# Reshaping a nanobody against a Pseudonocardia DUF222 protein

The target is a DUF222 domain-containing protein from Pseudonocardia sp. MH-G8: MPPSRATAKAHDCKPVNHPNRPMPSNTCSTKLGGMSAVAAYERLHEAIEELRTAAESALASDGELMSVLSVTEGVSRQLDYLTVSTTAALQRRGTFAERGYRKPEGALTDLLGCDSYEARRRVVAAEQACEQIGLDGTVLPARLPATGKAFAAGQAGLRHVEVIAALLNTPEAGRITDWQRAGLEEQLAGMAGEYSPGQLRKLGTQLLEAAGRRRSRA

The starting binder is a 120-residue nanobody: EVQLVESGGGLVQAGGSLRLSCAASGFILSLLYTTWYRQAPGKEREWVAAIGLADFITYADSVKGRFTISRDNSKNTVYLQMNSLKPEDTAVYYCNVGMYGSGGGGLQYWGQGTQVTVSS

Structure prediction before any mutation:
Amino acid sequence: MPPSRATAKAHDCKPVNHPNRPMPSNTCSTKLGGMSAVAAYERLHEAIEELRTAAESALASDGELMSVLSVTEGVSRQLDYLTVSTTAALQRRGTFAERGYRKPEGALTDLLGCDSYEARRRVVAAEQACEQIGLDGTVLPARLPATGKAFAAGQAGLRHVEVIAALLNTPEAGRITDWQRAGLEEQLAGMAGEYSPGQLRKLGTQLLEAAGRRRSRA
Amino acid sequence: EVQLVESGGGLVQAGGSLRLSCAASGFILSLLYTTWYRQAPGKEREWVAAIGLADFITYADSVKGRFTISRDNSKNTVYLQMNSLKPEDTAVYYCNVGMYGSGGGGLQYWGQGTQVTVSS
């Protein structure tokens, strides 16, 4: 018997500054096969409050607290992916250009209130880790598909995506076969859940050099 | 109190199957990164399979297609289903729970291991 996630509160909804508004105000919808954004946010908020209450309990064991810390990092990574993938979706629709932005970074600064450096990080990650649109309008896979999956799952963080992209865009990466490059990306993505971005960079450099030596000898 | 207890090992003929279990107390495995390792006599411990948040799963090349990692959150237990076993799979299998920094020597926890022996 699967649990239901489709139970929405009967809130009139707008996903911005004023989440609780009477019906019928603005955009509040239930997606086919899913929850509306308002209902999803309300459940997320409740889950965060439950975790906070559990973590504040004097009865929580150290192992439970460490589990909460770990999942908090993982959820933070998943939320970064959501921001990046939503940015990619708006880019694919041409939304930022239609609203007069020459660069998506400016749009993200206005929407998120983040500095231009942070906006650019998300734009670059969207270009690497999310589905692309070809010239004919065809949906193409992400440039770094294994990394994108790890990012979505909270195994890789935003900085891991940047590290993997940087490693695979070096001249050394251009000297190995496409098959070796895909295998290396998959390996690095799998390691992101255990290694910090700095550790991943050091290990990835070594792995890339080893792959290049094998290709040179062949 | 944190404990990881592996079980399900034993003697099996080549081509056979076994299911290993890693039961945890003190940790919430559905929120963590759980890894199976194995160690044959005289060899270094070898990574086998892992399962993380959102059921993110990875396998070593040597077991891909033959082994399946899974988890039952209601029992706080991670499983390793091992099919098409070969004599090369003979080892003590260990369950490991690690935090995001565990690969760099950070905090991690090990069970006592369970012996798997595959006869030809």
């Amino acid at each position: 018997m699967p649990p239901s996630r489709a139970t929405a509160k009967a809130h009139d909804c707008k996903p911005v500054n004023h989440p609780n508004r009477p019906m019928p105000s603005n955009t509040c919808s239930t997606k086919l096969g899913g929850m509306s954004a308002v209902a999803a946010y309300e459940r997320l908020h409740e889950a965060i409050e439950e975790l906070r209450t559990a973590a504040e309990s004097a009865l929580a064991s150290d192992g439970e607290l460490m589990s909460v810390l770990s999942v908090t990092e993982g959820v933070s990574r998943q939320l970064d992916y959501l921001t990046v993938s939503t940015t990619a979706a708006l880019q694919r629709r041409g939304t930022f250009a239609e609203r007069g932005y020459r660069k998506p970074e400016g749009a993200l600064t206005d929407l998120l209130g983040c500095d231009s450096y942070e906006a650019r990080r998300r734009v670059v990650a969207a270009e690497q880790a999310c589905e692309q649109i070809g010239l004919d309008g065809t949906v193409l896979p992400a440039r770094l598909p294994a990394t994108g999956k790890a990012f979505a799952a909270g195994q890789a963080g935003l900085r891991h995506v940047e590290v993997i992209a940087a490693l695979l865009n070096t001249p050394e990466a251009g000297r190995i076969t496409d098959w070796q490059r895909a295998g290396l990306e998959e390996q690095l993505a799998g390691m992101a859940g255990e290694y910090s971005p700095g550790q991943l960079r050091k290990l990835g450099t070594q792995l890339l050099e080893a792959a290049g030596r094998r290709r040179s000898r062949a | 109190e944190v404990q990881l207890v592996e079980s399900g090992g034993g003697l099996v003929q080549a081509g056979g199957s076994l299911r290993l279990s890693c039961a945890a107390s003190g940790f919430i495995l559905s929120l963590l990164y759980t890894t199976w390792y194995r160690q044959a006599p005289g060899k270094e411990r070898e990574w086998v399979a892992a399962i993380g948040l959102a059921d993110f799963i990875t396998y070593a090349d040597s077991v891909k297609g033959r082994f399946t990692i899974s988890r039952d959150n209601s029992k706080n237990t991670v499983y390793l289903q091992m099919n098409s076993l070969k004599p090369e799979d003979t080892a003590v299998y260990y369950c490991n729970v690690g935090m995001y920094g565990s690969g760099g020597g950070g905090l991690q926890y090990w069970g006592q291991g369970t012996q798997v022996t595959v006869s030809s």

Residues are numbered sequentially along each chain, without an antibody numbering scheme. Every structure and binding outcome here comes from a structure prediction model, and none has been measured.

The site is mostly helical and brings together three stretches of the target. The first, from G63 to R77, meets the binder's CDR1 loop and L53 of CDR2. The second, from K149 to Q155, supports binder A54 and F56. The third, around G193 and E194, meets binder Y33 and the backbone of CDR3. Binder Y100, in CDR3, reaches all three.

Each candidate carries one or two substitutions in the binder and is compared with the parent, the best design so far.

## L31F

What happens when a CDR1 leucine becomes phenylalanine? L31F is predicted to strengthen binding, and this candidate becomes the parent.

The leucine rests against target S67 and V71. The ring keeps both and also reaches target L51 and V68, while its backbone hydrogen bonds to S70. A larger hydrophobic side chain probably fills this nonpolar patch more completely. Elsewhere, binder M99 gains contact with target M66.

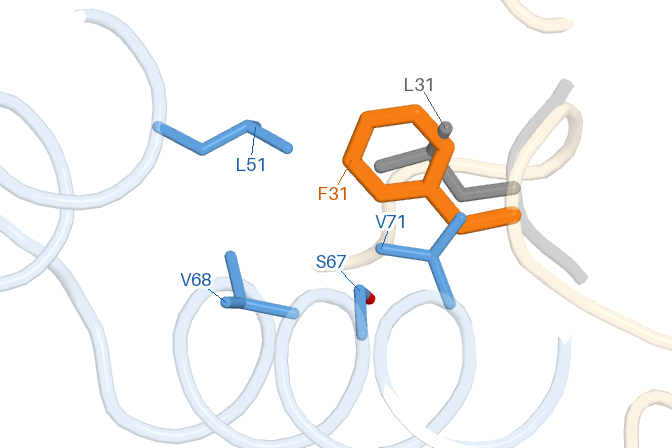
L31F beside target L51, S67, V68 and V71, with the old side chain gray, the new one orange and target residues blue. These views use one predicted model apiece and draw its polar contacts as dashes; some don't hold up in repeat predictions, and the text doesn't count them.

## L32I and M99R

How does L32I in CDR1 fare alongside M99R in CDR3? The pair is predicted to weaken binding greatly.

In the parent, L32 touches target S67 and M99 touches target M66. The candidate cannot be placed reliably on the target, so its contacts are unknown. A charge beside the target's methionine could be costly, as could isoleucine's branching near the backbone.

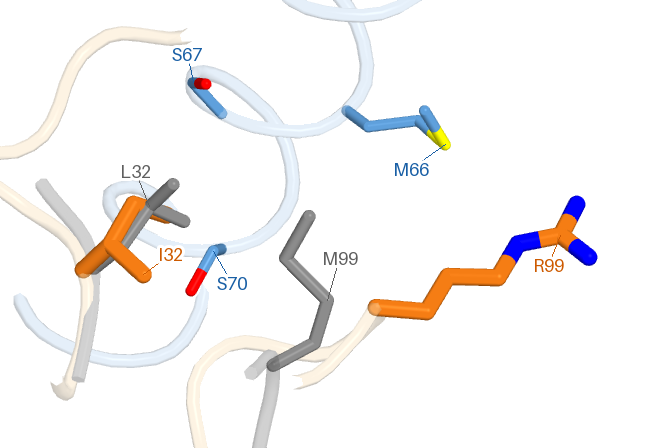
L32I and M99R laid onto the parent's pose, near target M66, S67 and S70.

## I28T and Y33L

Do two smaller CDR1 side chains, from I28T and Y33L, help? No, predicted binding is far weaker.

The parent's I28 lies against target E64 and S67, while its Y33 meets target Q155 and E194 and hydrogen bonds to the G190 backbone. Threonine offers less nonpolar surface, and leucine has no hydroxyl to donate. Either loss might matter, but no dependable arrangement emerges to inspect.

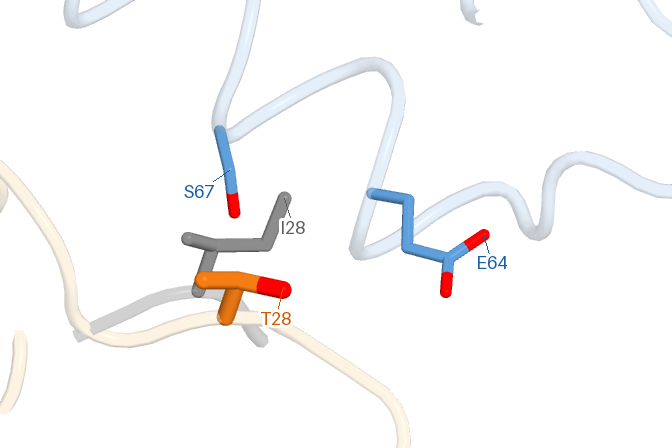
I28T laid onto the parent's pose, near target E64 and S67.

## F56S and G104D

What about the polar pair F56S and G104D? Together they are predicted to weaken binding sharply, leaving the binder's position uncertain.

Binder F56 spreads across target K149, A150, A153 and Q155, a surface serine is too small to cover. Binder G104 only grazes target E194, Y195 and Q199, and an aspartate there might repel E194. The two effects cannot be separated.

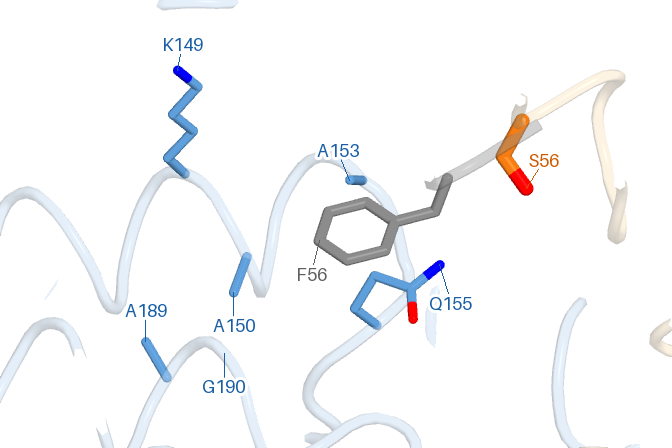
F56S with target K149, A150, A153 and Q155.

## G103Y and Y109I

Does CDR3 benefit from G103Y with Y109I? This candidate is predicted to bind much more weakly, and it has no trustworthy bound structure.

The parent's G103 makes a backbone-to-backbone hydrogen bond with target E194, whereas its Y109 merely brushes target M66. Glycine may permit a loop shape that tyrosine disturbs, though the isoleucine could share the blame.

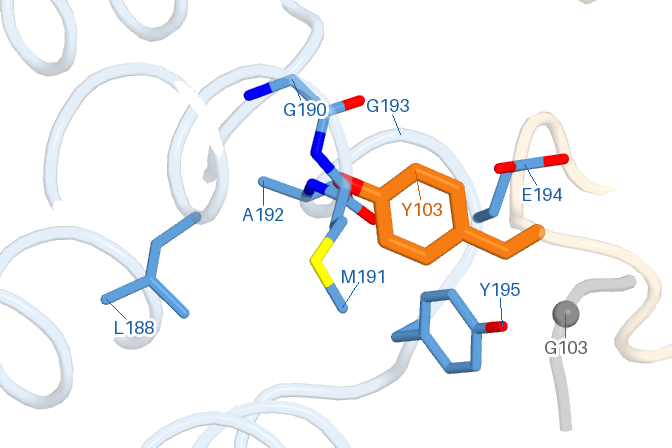
G103Y laid onto the parent's pose, near target G193, E194 and Y195.

## L53G and Y100P

What follows from combining L53G and Y100P? Predicted binding weakens severely, with no reliable placement of the binder.

Glycine removes the side chain that touches target G74. Proline replaces a ring that contacts target S70, E73, G74, R77 and G193 and hydrogen bonds to the G154 backbone. Both substitutions also change backbone flexibility, so lost packing and distorted loops are plausible causes.

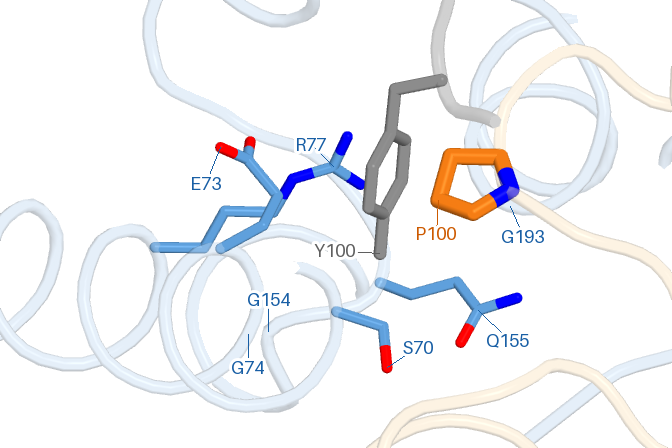
Y100P with target S70, E73, G74, R77, G154 and G193.

## A54Y

Is a large ring useful in CDR2, as in A54Y? On its own, this substitution is predicted to weaken binding greatly.

The parent's alanine sets its methyl group against target A153. The tyrosine's contacts cannot be assigned with confidence, but a reasonable inference is that the chains approach too closely here to admit it.

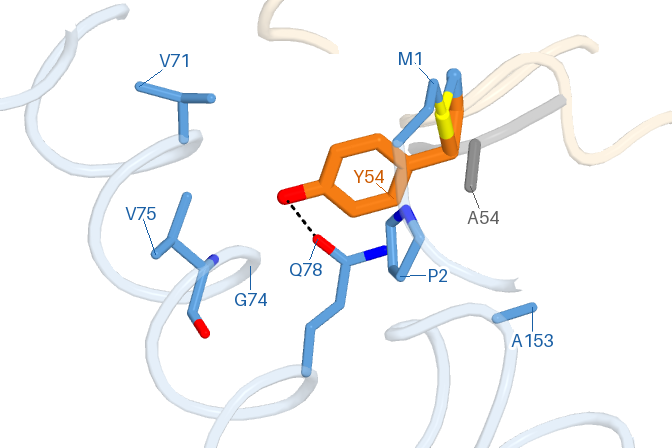
A54Y with target V71, G74, V75, Q78 and A153.

## L53I

Does moving a side-chain branch, through L53I, matter? Predicted binding is about the same, so the parent stays.

Leucine touches target G74, and isoleucine touches both G74 and V71. The two are alike in size and hydrophobicity, and the added contact brings no evident benefit.

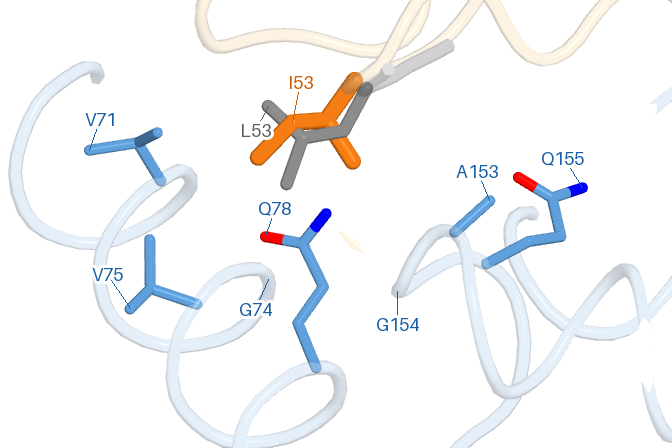
L53I with target V71, G74, V75 and Q78.

## I28Y

How does CDR1 respond to the aromatic substitution I28Y? It is predicted to weaken binding.

The isoleucine contacts target E64 and S67, and its backbone hydrogen bonds to S67. With tyrosine, the binding geometry becomes doubtful. The longer, rigid side chain may fit poorly where the binder's backbone comes so near the helix.

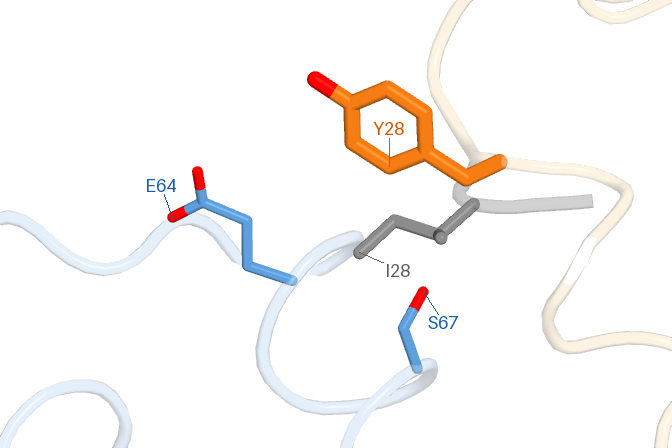
I28Y with target E64 and S67.

## G52Y

What if a CDR2 glycine gains a ring, as in G52Y? The substitution leaves predicted binding essentially unchanged and is not kept.

Glycine scarcely reaches target Q155, while tyrosine leans against it, and binder L107 gains contact with target M66. However, binder Y33, A54 and F56 lose their contacts with target Q155, A153 and K149, respectively. The gains and losses appear to cancel.

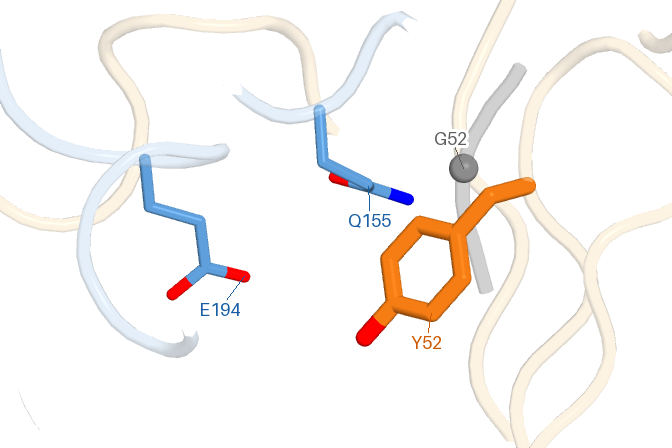
G52Y with target Q155 and E194.

## Y33R and F56Y

What do a charge from Y33R and a hydroxyl from F56Y bring? They are predicted to strengthen binding, and both join F31 in the new parent.

Binder R33 forms a salt bridge with target E194 and hydrogen bonds to the G193 backbone, giving up the tyrosine's contacts with target Q155 and G190. Binder Y56 still covers target A150, A153 and Q155 but loses K149, and binder M99 leaves target M66. Charge pairing is an attractive explanation, although neither substitution is tested alone.

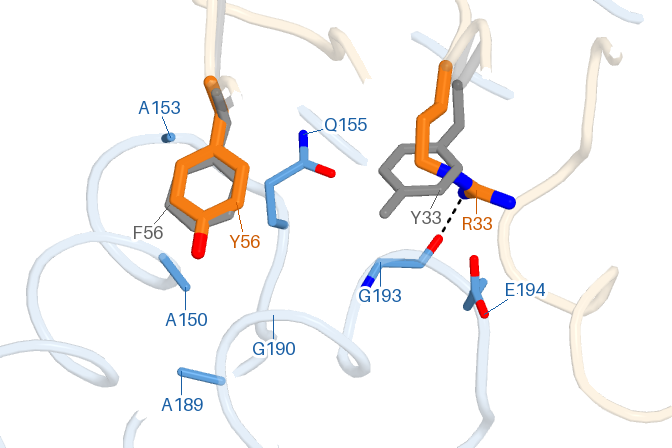
Y33R and F56Y with target A150, A153, Q155, G193 and E194.

## L53I and Y100F

Do the conservative substitutions L53I and Y100F shift the balance? Binding is predicted to hold roughly steady, and the parent is retained.

Isoleucine keeps target G74 but loses V71. Phenylalanine gives up target S70 and the hydrogen bond to G154, yet preserves contact with E73, G74, R77 and G193 and a backbone bond to Y195. This suggests that the ring matters more than its hydroxyl.

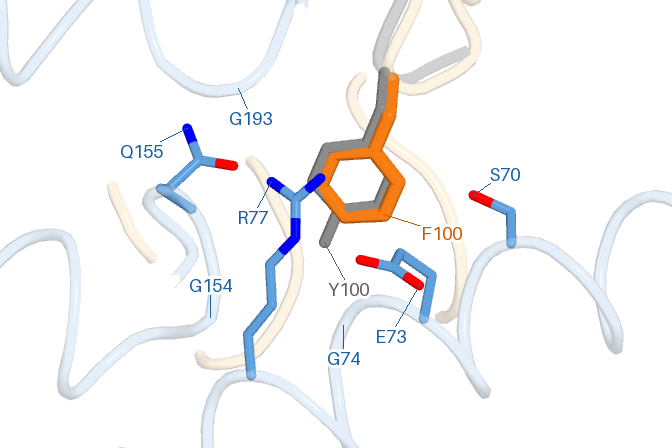
Y100F with the parent laid onto the new pose, near target E73, G74, R77 and G154.

## R33L and Y56F

What happens when R33L accompanies the reversion Y56F? A large weakening is predicted, and the binder has no well-defined position.

Leucine cannot reproduce arginine's salt bridge to target E194 or its hydrogen bond to G193. Phenylalanine already sits against target A150, A153 and Q155 in earlier parents, so suspicion falls on binder L33. Both candidates containing it fare badly, though each carries a second substitution.

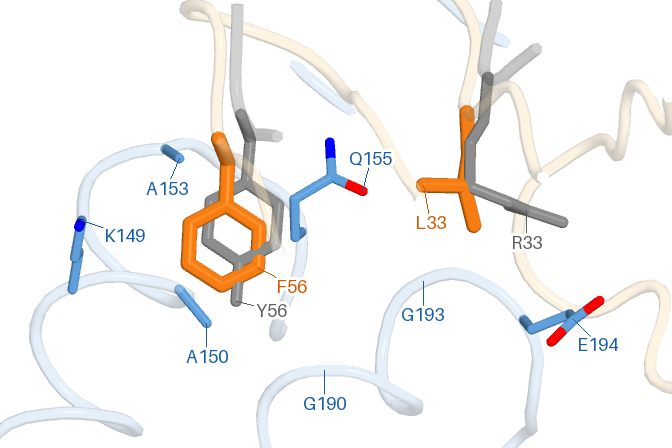
R33L and Y56F with target A150, A153, Q155, G193 and E194.

## L53W and G104F

Does extra aromatic surface from L53W and G104F pay off? The combination is predicted to weaken binding.

Tryptophan keeps target V71 and G74 and adds V75 and Q78. Phenylalanine settles against target Y195, Q199 and L203, where glycine makes little contact. Binder F31 also regains its backbone bond to target S70, while binder A54 loses target A153. With so much added contact, these changes do not readily explain the outcome.

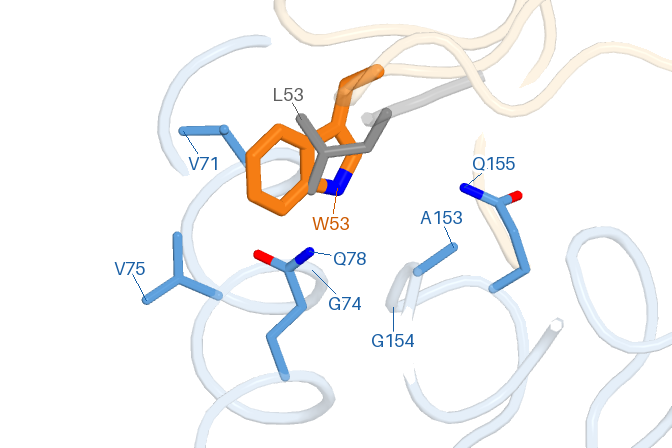
L53W with target V71, G74, V75 and Q78.

## F31M and Y100H

Can F31M and Y100H stand in for the two existing rings? Predicted binding falls steeply.

Methionine retains target S67, V68 and V71 but misses L51. Histidine keeps only target E73 and R77, losing S70, G74, G193 and the hydrogen bonds to G154 and Y195. Both positions cover less of the target, and either could account for the decline.

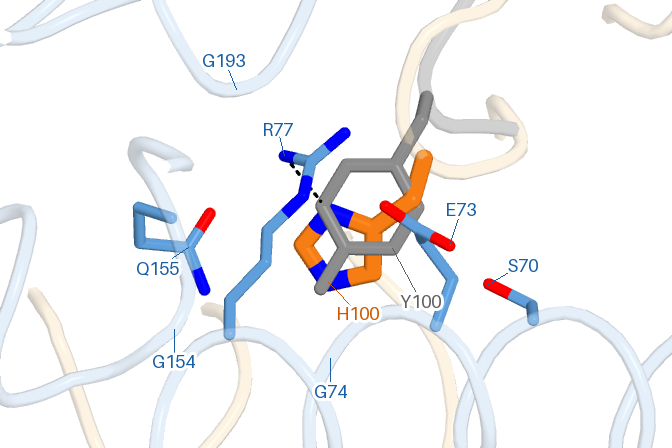
Y100H with target S70, E73, G74, R77, G154 and G193.

## Y56H

How does a smaller ring perform in CDR2, with Y56H alone? It is predicted to weaken binding.

Histidine stays against target A153 and Q155 but no longer reaches A150. Binder A54 also loses target A153, although binder Y109 picks up target M66. A larger, less polar ring seems better suited to this alanine-bearing surface.

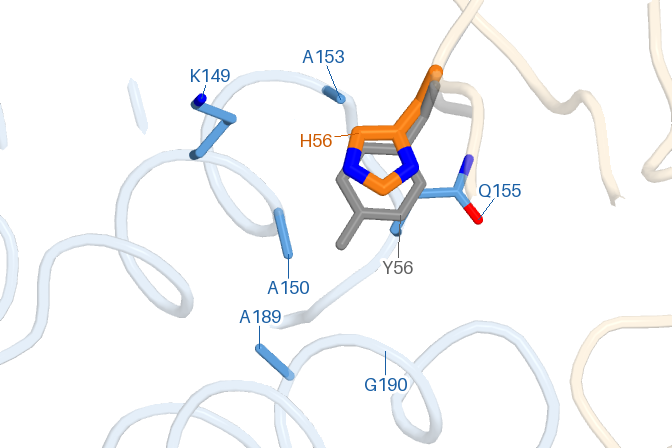
Y56H with target K149, A150, A153 and Q155.

## G52A and L53I

What comes of the neighboring substitutions G52A and L53I? The pair is predicted to strengthen binding, and both are carried forward.

The contacts at these positions offer little explanation. Alanine, like glycine, only skims target Q155, and isoleucine keeps target G74 while losing V71. Alanine might steady CDR2 by restricting its backbone. L53I makes little difference on an earlier parent, but G52A is never tried alone, so the gain belongs to the pair.

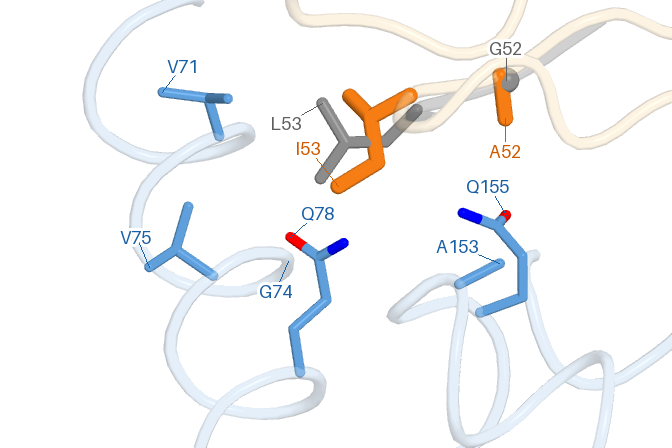
G52A and L53I with target V71, G74, A153 and Q155.

## F31A

What does trimming a CDR1 ring to a methyl group, F31A, do? It is predicted to weaken binding greatly, so the parent stands.

Alanine touches target S67 and makes a backbone hydrogen bond to S70, but loses L51, V68 and V71. The backbone bond apparently cannot compensate for leaving this hydrophobic patch uncovered.

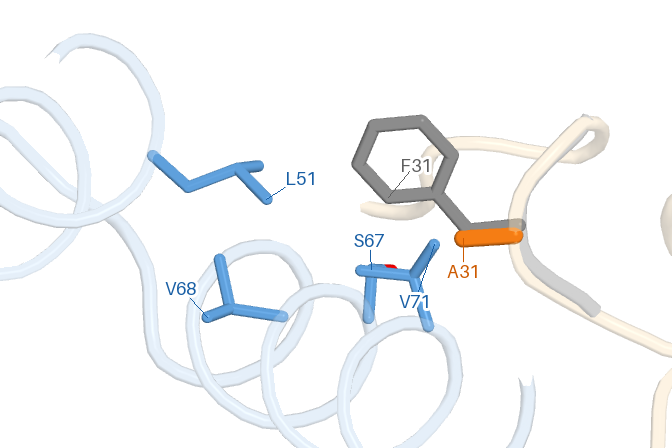
F31A with target L51, S67, V68 and V71.

## L31F, Y33R, G52A, L53I and F56Y together

The best design overall carries these five substitutions: EVQLVESGGGLVQAGGSLRLSCAASGFILSFLRTTWYRQAPGKEREWVAAIAIADYITYADSVKGRFTISRDNSKNTVYLQMNSLKPEDTAVYYCNVGMYGSGGGGLQYWGQGTQVTVSS

It is predicted to bind far more strongly than the starting nanobody, with moderate confidence in the modelled interface. In this complex, binder R33 lies against target E194 and hydrogen bonds to Q155, so its earlier salt bridge is not a constant feature. Binder Y56 again reaches target K149, and binder M99 again meets target M66.

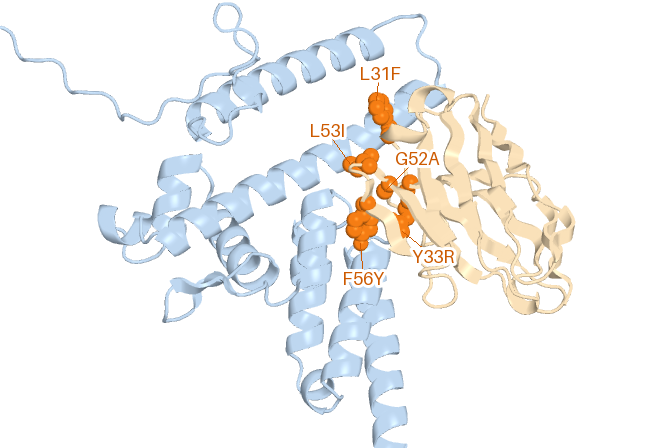
The whole final complex, with the target pale blue, the binder pale orange and side chains that differ from the start as orange spheres.

## What this target wants from a binder

The predictions favor three aromatic anchors. The clearest is phenylalanine at binder position 31, covering target L51, V68 and V71, where leucine does less well and alanine far worse. Position 56 suits tyrosine or phenylalanine over target A150, A153 and Q155. Position 100 accepts either ring against target E73, G74, R77 and G193.

Near target Q155 and E194, the predictions favor a long hydrogen-bonding side chain at binder position 33, with R33 alongside Y56 the best combination tried. In CDR2 they favor A52 with I53, and a small residue at 54. The best design also retains I28 against target S67, and the glycine-rich CDR3 whose backbone pairs with target E194.

Single substitutions argue against tyrosine at binder positions 28 and 54, histidine at 56 and alanine at 31. Paired ones cast less certain doubt on leucine at 33, arginine at 99, proline or histidine at 100, and replacing G103 or G104. Extra contact alone does not ensure stronger predicted binding: added bulk helps most clearly where it covers the target's hydrophobic patch.